Interviewer: How does an antibody grip a largely helical surface where acidic and basic side chains crowd around small nonpolar patches? That is the problem posed by this bacterial ABM domain-containing protein.

The target sequence is: MKESTAGFAVIYRWRLHPGKEAQFIEAWTRISELYLHRHGSLGSRLHRGPEGIWYSYAQWPDRAAREAAFSAGTLDRETGELMRSAIAETLPEIVLEPVVDLMVPTRQTKTES

The starting antibody Fv is: VH: QVQLQESGPGLVKPSETLSLTCTVSGFSDDFQEWHWVRQAPGKGLEWLGVIEDKGDATYNTPFTSRLTISVDTSKNQFSLKLSSVTAADTAVYYCARAMARSLDHWGQGTLVTVSS VL: EIVLTQSPDFQSVTPKEKVTITCRASQSVLFLLHWYQQKPDQSPKLLIKHITFLDSGIPSRFSGSGSGTDFTLTINSLEAEDAATYYCQQSSSRIWTFGQGTKLEIK

Co-folded model of the target and the binder:
């Protein structure tokens, strides 16, 4: 089995308009699927955090891969509009350098296969 | 305006292979997931499996030895083959499309009866 | 495998009533819980995605709530056309599953 190594990780952060959480989840999920399957993302996870802030952890092979994906243009214009319209405030991203990775793969649901 | 239509034989003999095709119109270039779901007469919905555009498939555990799902993007089709069928495989078979992890478009369904 | 258990299995209902259907998951499905309606002799139809988000064209009398393992579908003023079987479904794991269904019939 061949695994790509995440050399670049980012936390994205948002405050959402009240009542727009489901819209945001729907749009974020679609956009993230496109990055994962079409544009080299190594995966992401959306979190509801404290104080009304929402966090997305995202992994990429390197920073250049992330920049190339964002430069490829609009992935899905209507979905992008839905995501943006749910956002009240975009907070600065937090760039992380992965050091040690001991995460358990979430897509394996049995101990054998 | 994605539309899905199941086709294939409505009658299959025991021990043979059930084979169905889903024809998709309104297909987009975007990533999408194509699913098969079945429903035995009077019973609930049973998820069978999914295939992605590039051909990666995932099957529900009871079907891993008998089920194959494949895609032919040149024909806008994806297919189901279920081998070694018994009367328990009699059901209405649906194809469906998933976006953002929910099944937002369904075919009309086709009844397949397994009988001698 | 994530098991979804709906309650009740069957309910005889009167138009204008508020109807509540529950779905309980054997483990957390996060926000990846969806509801479908299936009328007699028809294909299933997506009603609600990601717990609370109504699909396009779905009447506002339908609503969803819950989190983690416990979810509810509510019909706030039942119409005769809502007689159907309702299914919850999770897409949190690699293997997707449906609840066993809840059948609503008009008295």
């Amino acid at each position: 089995m061949k695994e790509s190594t995440a050399g670049f990780a980012v936390i994205y952060r948002w405050r959402l308009h009240p009542g727009k959480e489901a819209q945001f989840i729907e749009a974020w999920t679609r956009i993230s699927e496109l990055y994962l399957h079409r544009h080299g993302s190594l995966g992401s996870r959306l979190h509801r955090g404290p104080e009304g802030i929402w966090y997305s952890y995202a992994q990429w092979p390197d920073r250049a891969a992330r920049e190339a994906a964002f430069s490829a243009g609009t992935l899905d214009r209507e979905t992008g509009e839905l995501m943006r319209s749910a956002i009240a405030e975009t907070l600065p991203e937090i760039v992380l350098e992965p050091v040690v990775d001991l995460m358990v793969p979430t897509r394996q649901t049995k101990t054998e296969s | 305006q994605v539309q899905l239509q199941e086709s294939g034989p409505g009658l299959v003999k025991p021990s043979e292979t059930l084979s169905l095709t889903c024809t998709v119109s309104g297909f987009s270039d975007d990533f999408q997931e194509w699913h098969w779901v079945r429903q035995a007469p009077g019973k609930g919905l049973e998820w069978l499996g999914v295939i992605e555009d590039k051909g990666d498939a995932t099957y529900n555990t009871p079907f891993t030895s008998r089920l194959t799902i494949s895609v032919d993007t040149s024909k806008n089709q994806f297919s189901l083959k279920l081998s070694s069928v018994t009367a328990a495989d009699t059901a209405v078979y649906y194809c469906a499309r998933a976006m953002a992890r929910s099944l937002d478009h369904w075919g009309q369904g086709t009844l397949v009866t397994v009988s001698s | 495998e994530i098991v979804l258990t709906q309650s009740p299995d069957f309910q005889s209902v009167t138009p204008k009533e508020k109807v509540t259907i529950t779905c309980r998951a054997s483990q957390s499905v996060l926000f990846l819980l969806h509801w479908y309606q299936q009328k007699p002799d028809q294909s299933p139809k997506l009603l609600i995605k990601h717990i609370t988000f109504l699909d396009s064209g779905i009447p506002s009398r339908f609503s969803g709530s819950g989190s983690g393992t416990d979810f509810t579908l509510t019909i706030n003023s039942l119409e005769a056309e809502d007689a159907a079987t309702y299914y919850c479904q999770q897409s949190s794991s690699r293997i997707w599953t449906f609840g066993q269904g809840t059948k609503l019939e008009i008295k």

Designer: Every effect on binding described here comes from a calculation on modelled structures, with nothing measured. Numbering runs sequentially along each chain, without an antibody scheme. Each round is compared with the parent sequence, the best design so far.

Interviewer: What happens with tyrosine in place of heavy-chain Phe31?

Designer: The phenylalanine rests against target His37 and Arg38, with a backbone hydrogen bond to Arg30. Predicted affinity rises sharply, and tyrosine is kept. That bond goes, but the ring now also reaches target Glu33 and Leu34. A hydroxyl-bearing ring probably suits this partly polar patch.

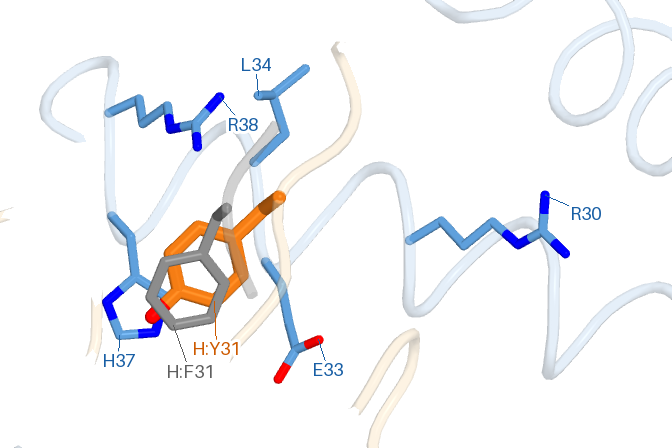
Tyrosine in place of heavy-chain Phe31 near target Glu33, Leu34, His37 and Arg38, with the old side chain gray, the new orange and target residues blue. These views use one predicted model apiece and draw its polar contacts as dashes; the description keeps to bonds found in a majority of the models.

Interviewer: And glutamate in place of heavy-chain Tyr31?

Designer: Tyrosine covers target Glu33, Leu34, His37 and Arg38. The variant ranks far worse and cannot be placed reliably. Losing the ring while adding negative charge near target Glu33 may be responsible.

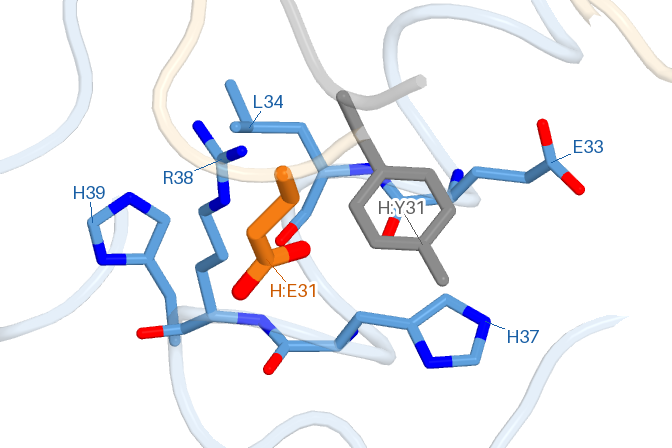
Glutamate in place of heavy-chain Tyr31, overlaid on the parent pose near target Glu33, His37 and Arg38.

Interviewer: What about tyrosine in place of heavy-chain Asp30, with histidine in place of heavy-chain Arg101?

Designer: The aspartate hydrogen-bonds to target Thr79, close to the similarly charged Asp76. The arginine touches target Thr29, forms a salt bridge with Glu33 and lies near Arg107. Together the changes are predicted to impair binding severely. No dependable pose emerges, though losing that bridge could contribute.

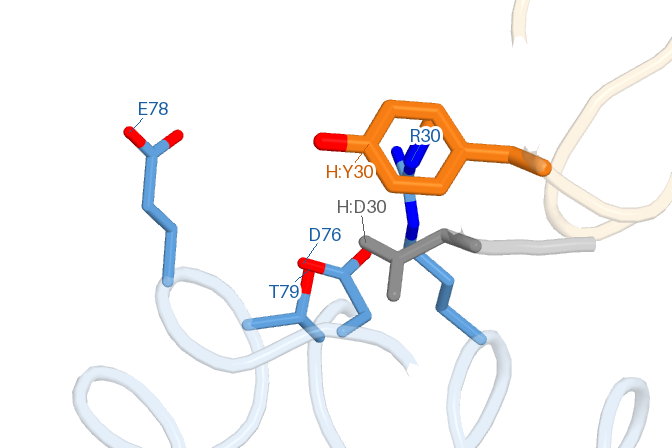
Tyrosine in place of heavy-chain Asp30, near target Arg30, Asp76 and Thr79.

Interviewer: Suppose histidine in place of heavy-chain Arg101 comes with tryptophan in place of heavy-chain Val50?

Designer: The valine has no lasting target contact, while the arginine pairs with target Glu33. This ranks far worse too, with an uncertain pose. The shorter, mostly neutral histidine is a suspect in both rounds, but neither isolates it.

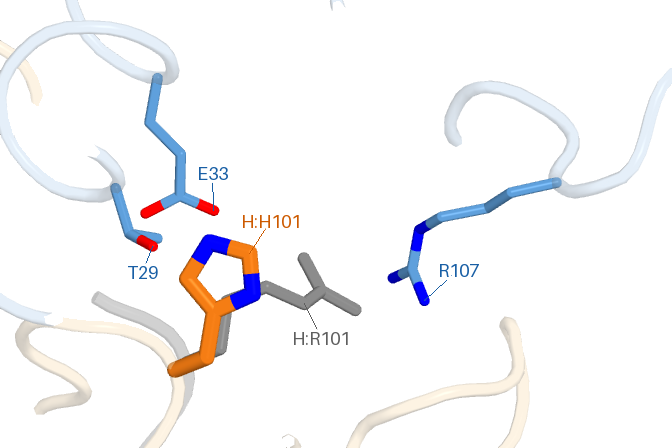
Histidine in place of heavy-chain Arg101, overlaid on the parent pose near target Thr29, Glu33 and Arg107.

Interviewer: How about tyrosine in place of both heavy-chain Ala57 and light-chain Phe53?

Designer: The alanine makes a backbone hydrogen bond to target Thr111, and the phenylalanine lies on target Ala22, Gln23 and Glu26. The pair is expected to hurt binding. Light-chain Tyr53 keeps the same neighbours, while heavy-chain Tyr57 hydrogen-bonds to target Gln108 and touches Thr109 and Lys110. However, the pose shifts and heavy-chain Tyr31 leaves target Leu34, so the added contacts may cost some fit elsewhere.

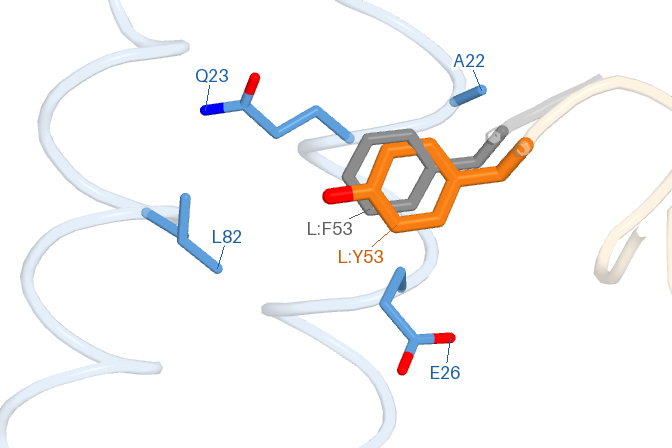
Tyrosine in place of light-chain Phe53, near target Ala22, Gln23 and Glu26.

Interviewer: And glutamate in place of light-chain Ser91, with tryptophan in place of light-chain Ser93?

Designer: Neither serine engages the target consistently. Predicted affinity falls steeply. The larger side chains might disturb their loop, but there is no trustworthy pose to show it.

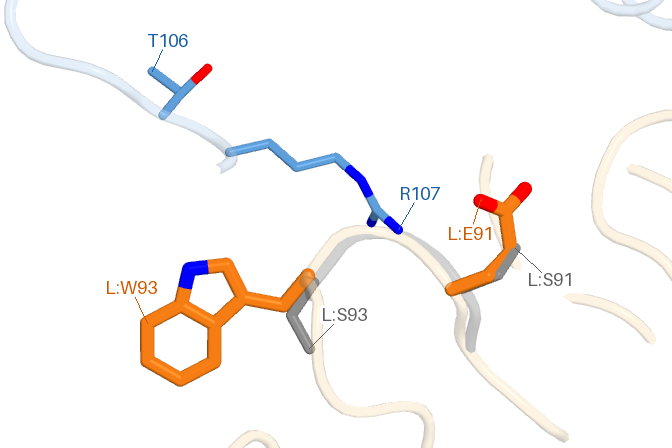
Glutamate in place of light-chain Ser91 and tryptophan in place of light-chain Ser93, overlaid on the parent pose near target Thr106 and Arg107.

Interviewer: What about phenylalanine in place of heavy-chain Met99, with glutamine in place of light-chain Phe31?

Designer: The methionine leans on target Arg30, and the light-chain ring on target Ile25 and Arg48. This ranks better, and both changes join the parent sequence. In a shifted pose, heavy-chain Phe99 meets target Arg30, while light-chain Gln31 touches target Ile25 and hydrogen-bonds to Arg48. Either a ring against arginine or the new polar partner could explain the gain.

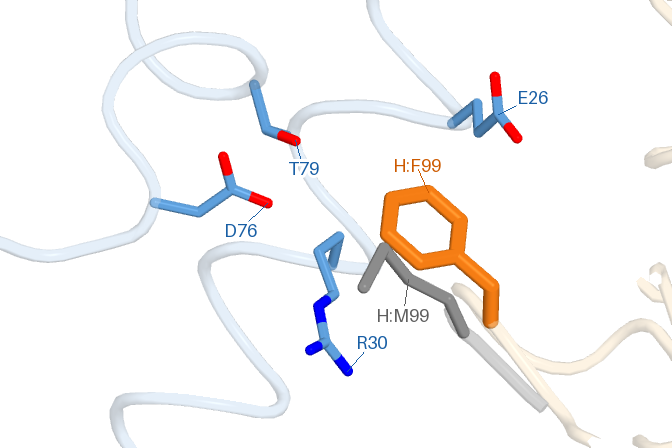
Phenylalanine in place of heavy-chain Met99, near target Glu26 and Arg30.

Interviewer: Then glutamine in place of light-chain Phe53, with threonine in place of light-chain Arg94?

Designer: The ring contacts target Ala22, Gln23 and Glu26, and the arginine contacts target Gln108. Predicted affinity holds about level, so the parent sequence stays. The glutamine hydrogen-bonds to target Glu26 and the threonine to the backbone of target Gln108, perhaps offsetting lost packing.

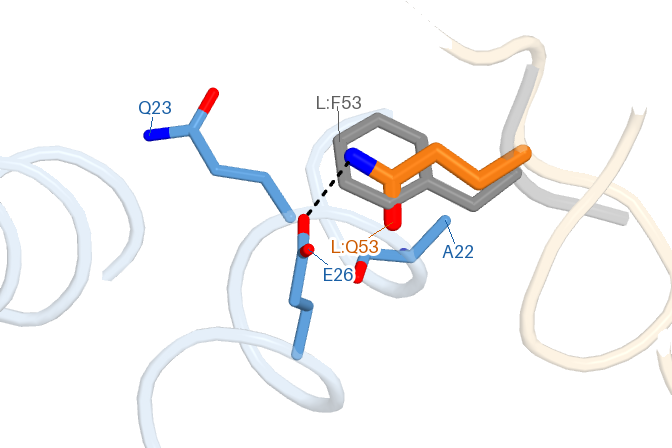
Glutamine in place of light-chain Phe53, near target Ala22, Gln23 and Glu26.

Interviewer: What does aspartate in place of heavy-chain Lys54 do?

Designer: The lysine sits near another positive charge, target Arg38. The ranking is essentially unchanged, and lysine stays. Aspartate removes the apparent repulsion but finds no steady partner, suggesting that this charge matters little.

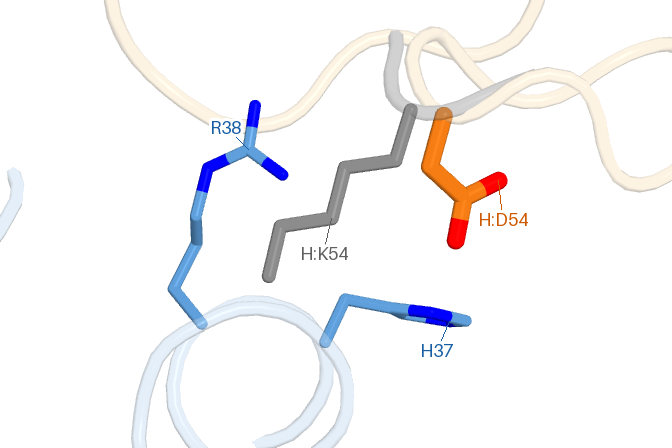
Aspartate in place of heavy-chain Lys54, near target His37 and Arg38.

Interviewer: And arginine in place of heavy-chain Tyr31?

Designer: Here tyrosine nestles against target Leu34, His37 and Arg38, with a hydrogen bond to His37 and a backbone one to Arg30. Arginine is predicted to impair binding greatly, and the pose is unresolved. Like glutamate, it puts a charge where a neutral ring seems preferred.

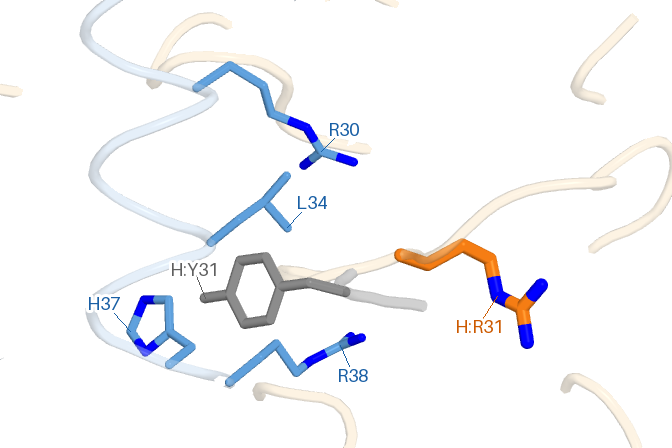
Arginine in place of heavy-chain Tyr31, near target Arg30, Leu34, His37 and Arg38.

Interviewer: How does leucine in place of light-chain Phe53 fare, with glutamine in place of light-chain Ser92?

Designer: The ring spans target Ala22, Gln23 and Glu26, while the serine has no regular target partner. Predicted affinity rises, and both changes carry forward. Leucine retains target Ala22 and Glu26, and the new glutamine makes no steady contact. Light-chain Arg94 gains target Arg107, while light-chain Gln31 loses its hydrogen bond. The smaller leucine may fit the helix better, but its share is unknown.

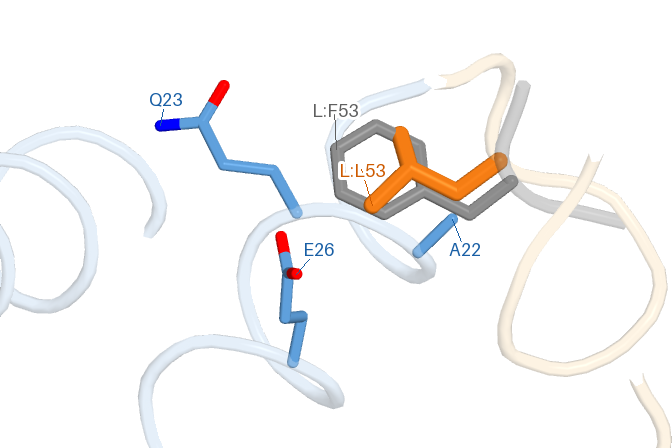
Leucine in place of light-chain Phe53, near target Ala22, Gln23 and Glu26.

Interviewer: What about tryptophan in place of light-chain Leu53, with glutamine in place of light-chain Ile95?

Designer: The leucine touches target Ala22 and Glu26, and the isoleucine has no stable target contact. The combination ranks worse. Tryptophan trades target Glu26 for Gln23, and heavy-chain Glu52 loses its salt bridge to target Arg38. Excess bulk is plausible, though the glutamine may contribute.

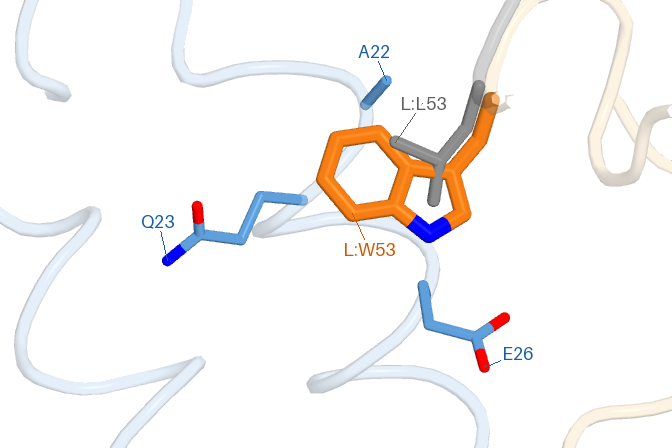
Tryptophan in place of light-chain Leu53, near target Ala22, Gln23 and Glu26.

Interviewer: And aspartate in place of heavy-chain Glu52?

Designer: The glutamate forms that bridge to target Arg38. Expected binding is about the same, so glutamate remains. The shorter acid loses the bridge, but hydrogen bonds gained elsewhere, to target His37, Arg38 and Arg48, may compensate.

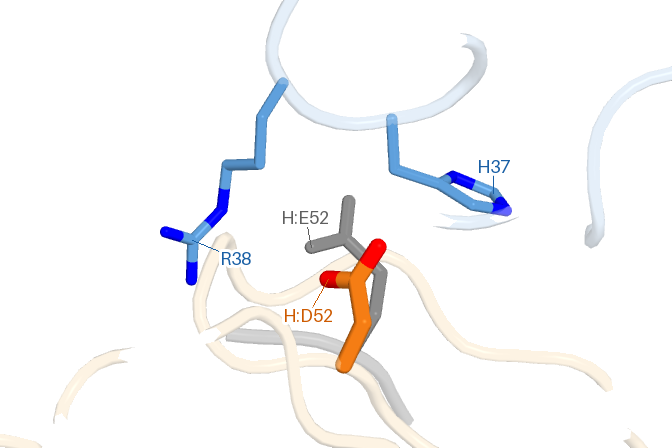
Aspartate in place of heavy-chain Glu52, near target His37 and Arg38.

Interviewer: What follows from tryptophan in place of light-chain Ile95?

Designer: The isoleucine has no persistent hold on the target. The variant ranks about level and is not kept. Tryptophan makes no steady contact either, which may be why its bulk is tolerated.

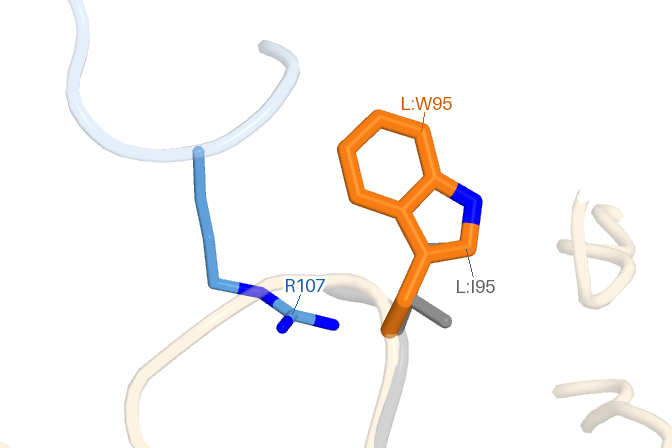
Tryptophan in place of light-chain Ile95, shown with target Arg107.

Interviewer: And lysine in place of heavy-chain Tyr31?

Designer: Tyrosine lies against target His37 and Arg38, keeping its hydrogen bonds to His37 and Arg30. Predicted affinity falls heavily. Lysine offers only a backbone hydrogen bond to target Arg38, and new salt bridges elsewhere apparently cannot replace the ring's packing.

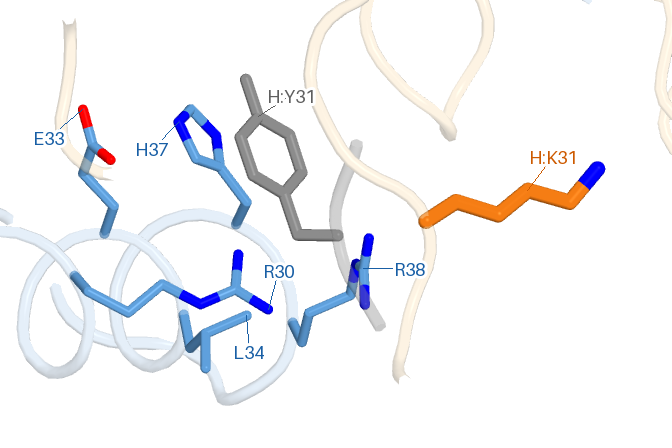
Lysine in place of heavy-chain Tyr31, near target Arg30, His37 and Arg38.

Interviewer: Which design ranks best overall?

Designer: The one with heavy-chain Tyr31 and Phe99 and light-chain Gln31, Leu53 and Gln92. It ranks far better than the start, and its interface is predicted with confidence.

Its sequence is: VH: QVQLQESGPGLVKPSETLSLTCTVSGFSDDYQEWHWVRQAPGKGLEWLGVIEDKGDATYNTPFTSRLTISVDTSKNQFSLKLSSVTAADTAVYYCARAFARSLDHWGQGTLVTVSS VL: EIVLTQSPDFQSVTPKEKVTITCRASQSVLQLLHWYQQKPDQSPKLLIKHITLLDSGIPSRFSGSGSGTDFTLTINSLEAEDAATYYCQQSQSRIWTFGQGTKLEIK

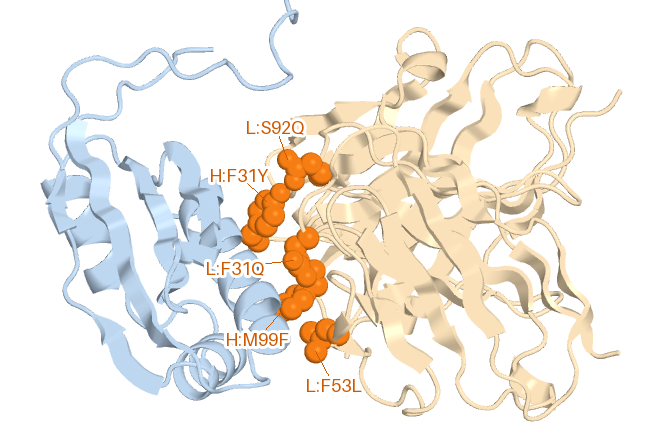
The whole final complex, with the target pale blue, the binder pale orange and side chains that differ from the start as orange spheres.

Interviewer: So what does this target want from a binder?

Designer: Most clearly, the predictions favor tyrosine at heavy-chain position 31, against target His37 and Arg38. Paired changes suggest an aromatic ring at heavy-chain 99 on target Arg30, glutamine at light-chain 31 beside target Ile25, and a moderately sized nonpolar residue at light-chain 53 over target Ala22 and Glu26.

In the final model, heavy-chain Ala100 sits against the target helix and heavy-chain Arg101 makes a backbone hydrogen bond to target Glu33. Heavy-chain Glu52 and Asp53 pair with target Arg38, though the Glu52 bridge looks dispensable, and light-chain Lys49 pairs with target Glu26.

Above all, the predictions argue against a charged residue at heavy-chain 31. Less certainly, they disfavor histidine at heavy-chain 101, larger rings at light-chain 53, and glutamate with tryptophan at light-chain 91 and 93.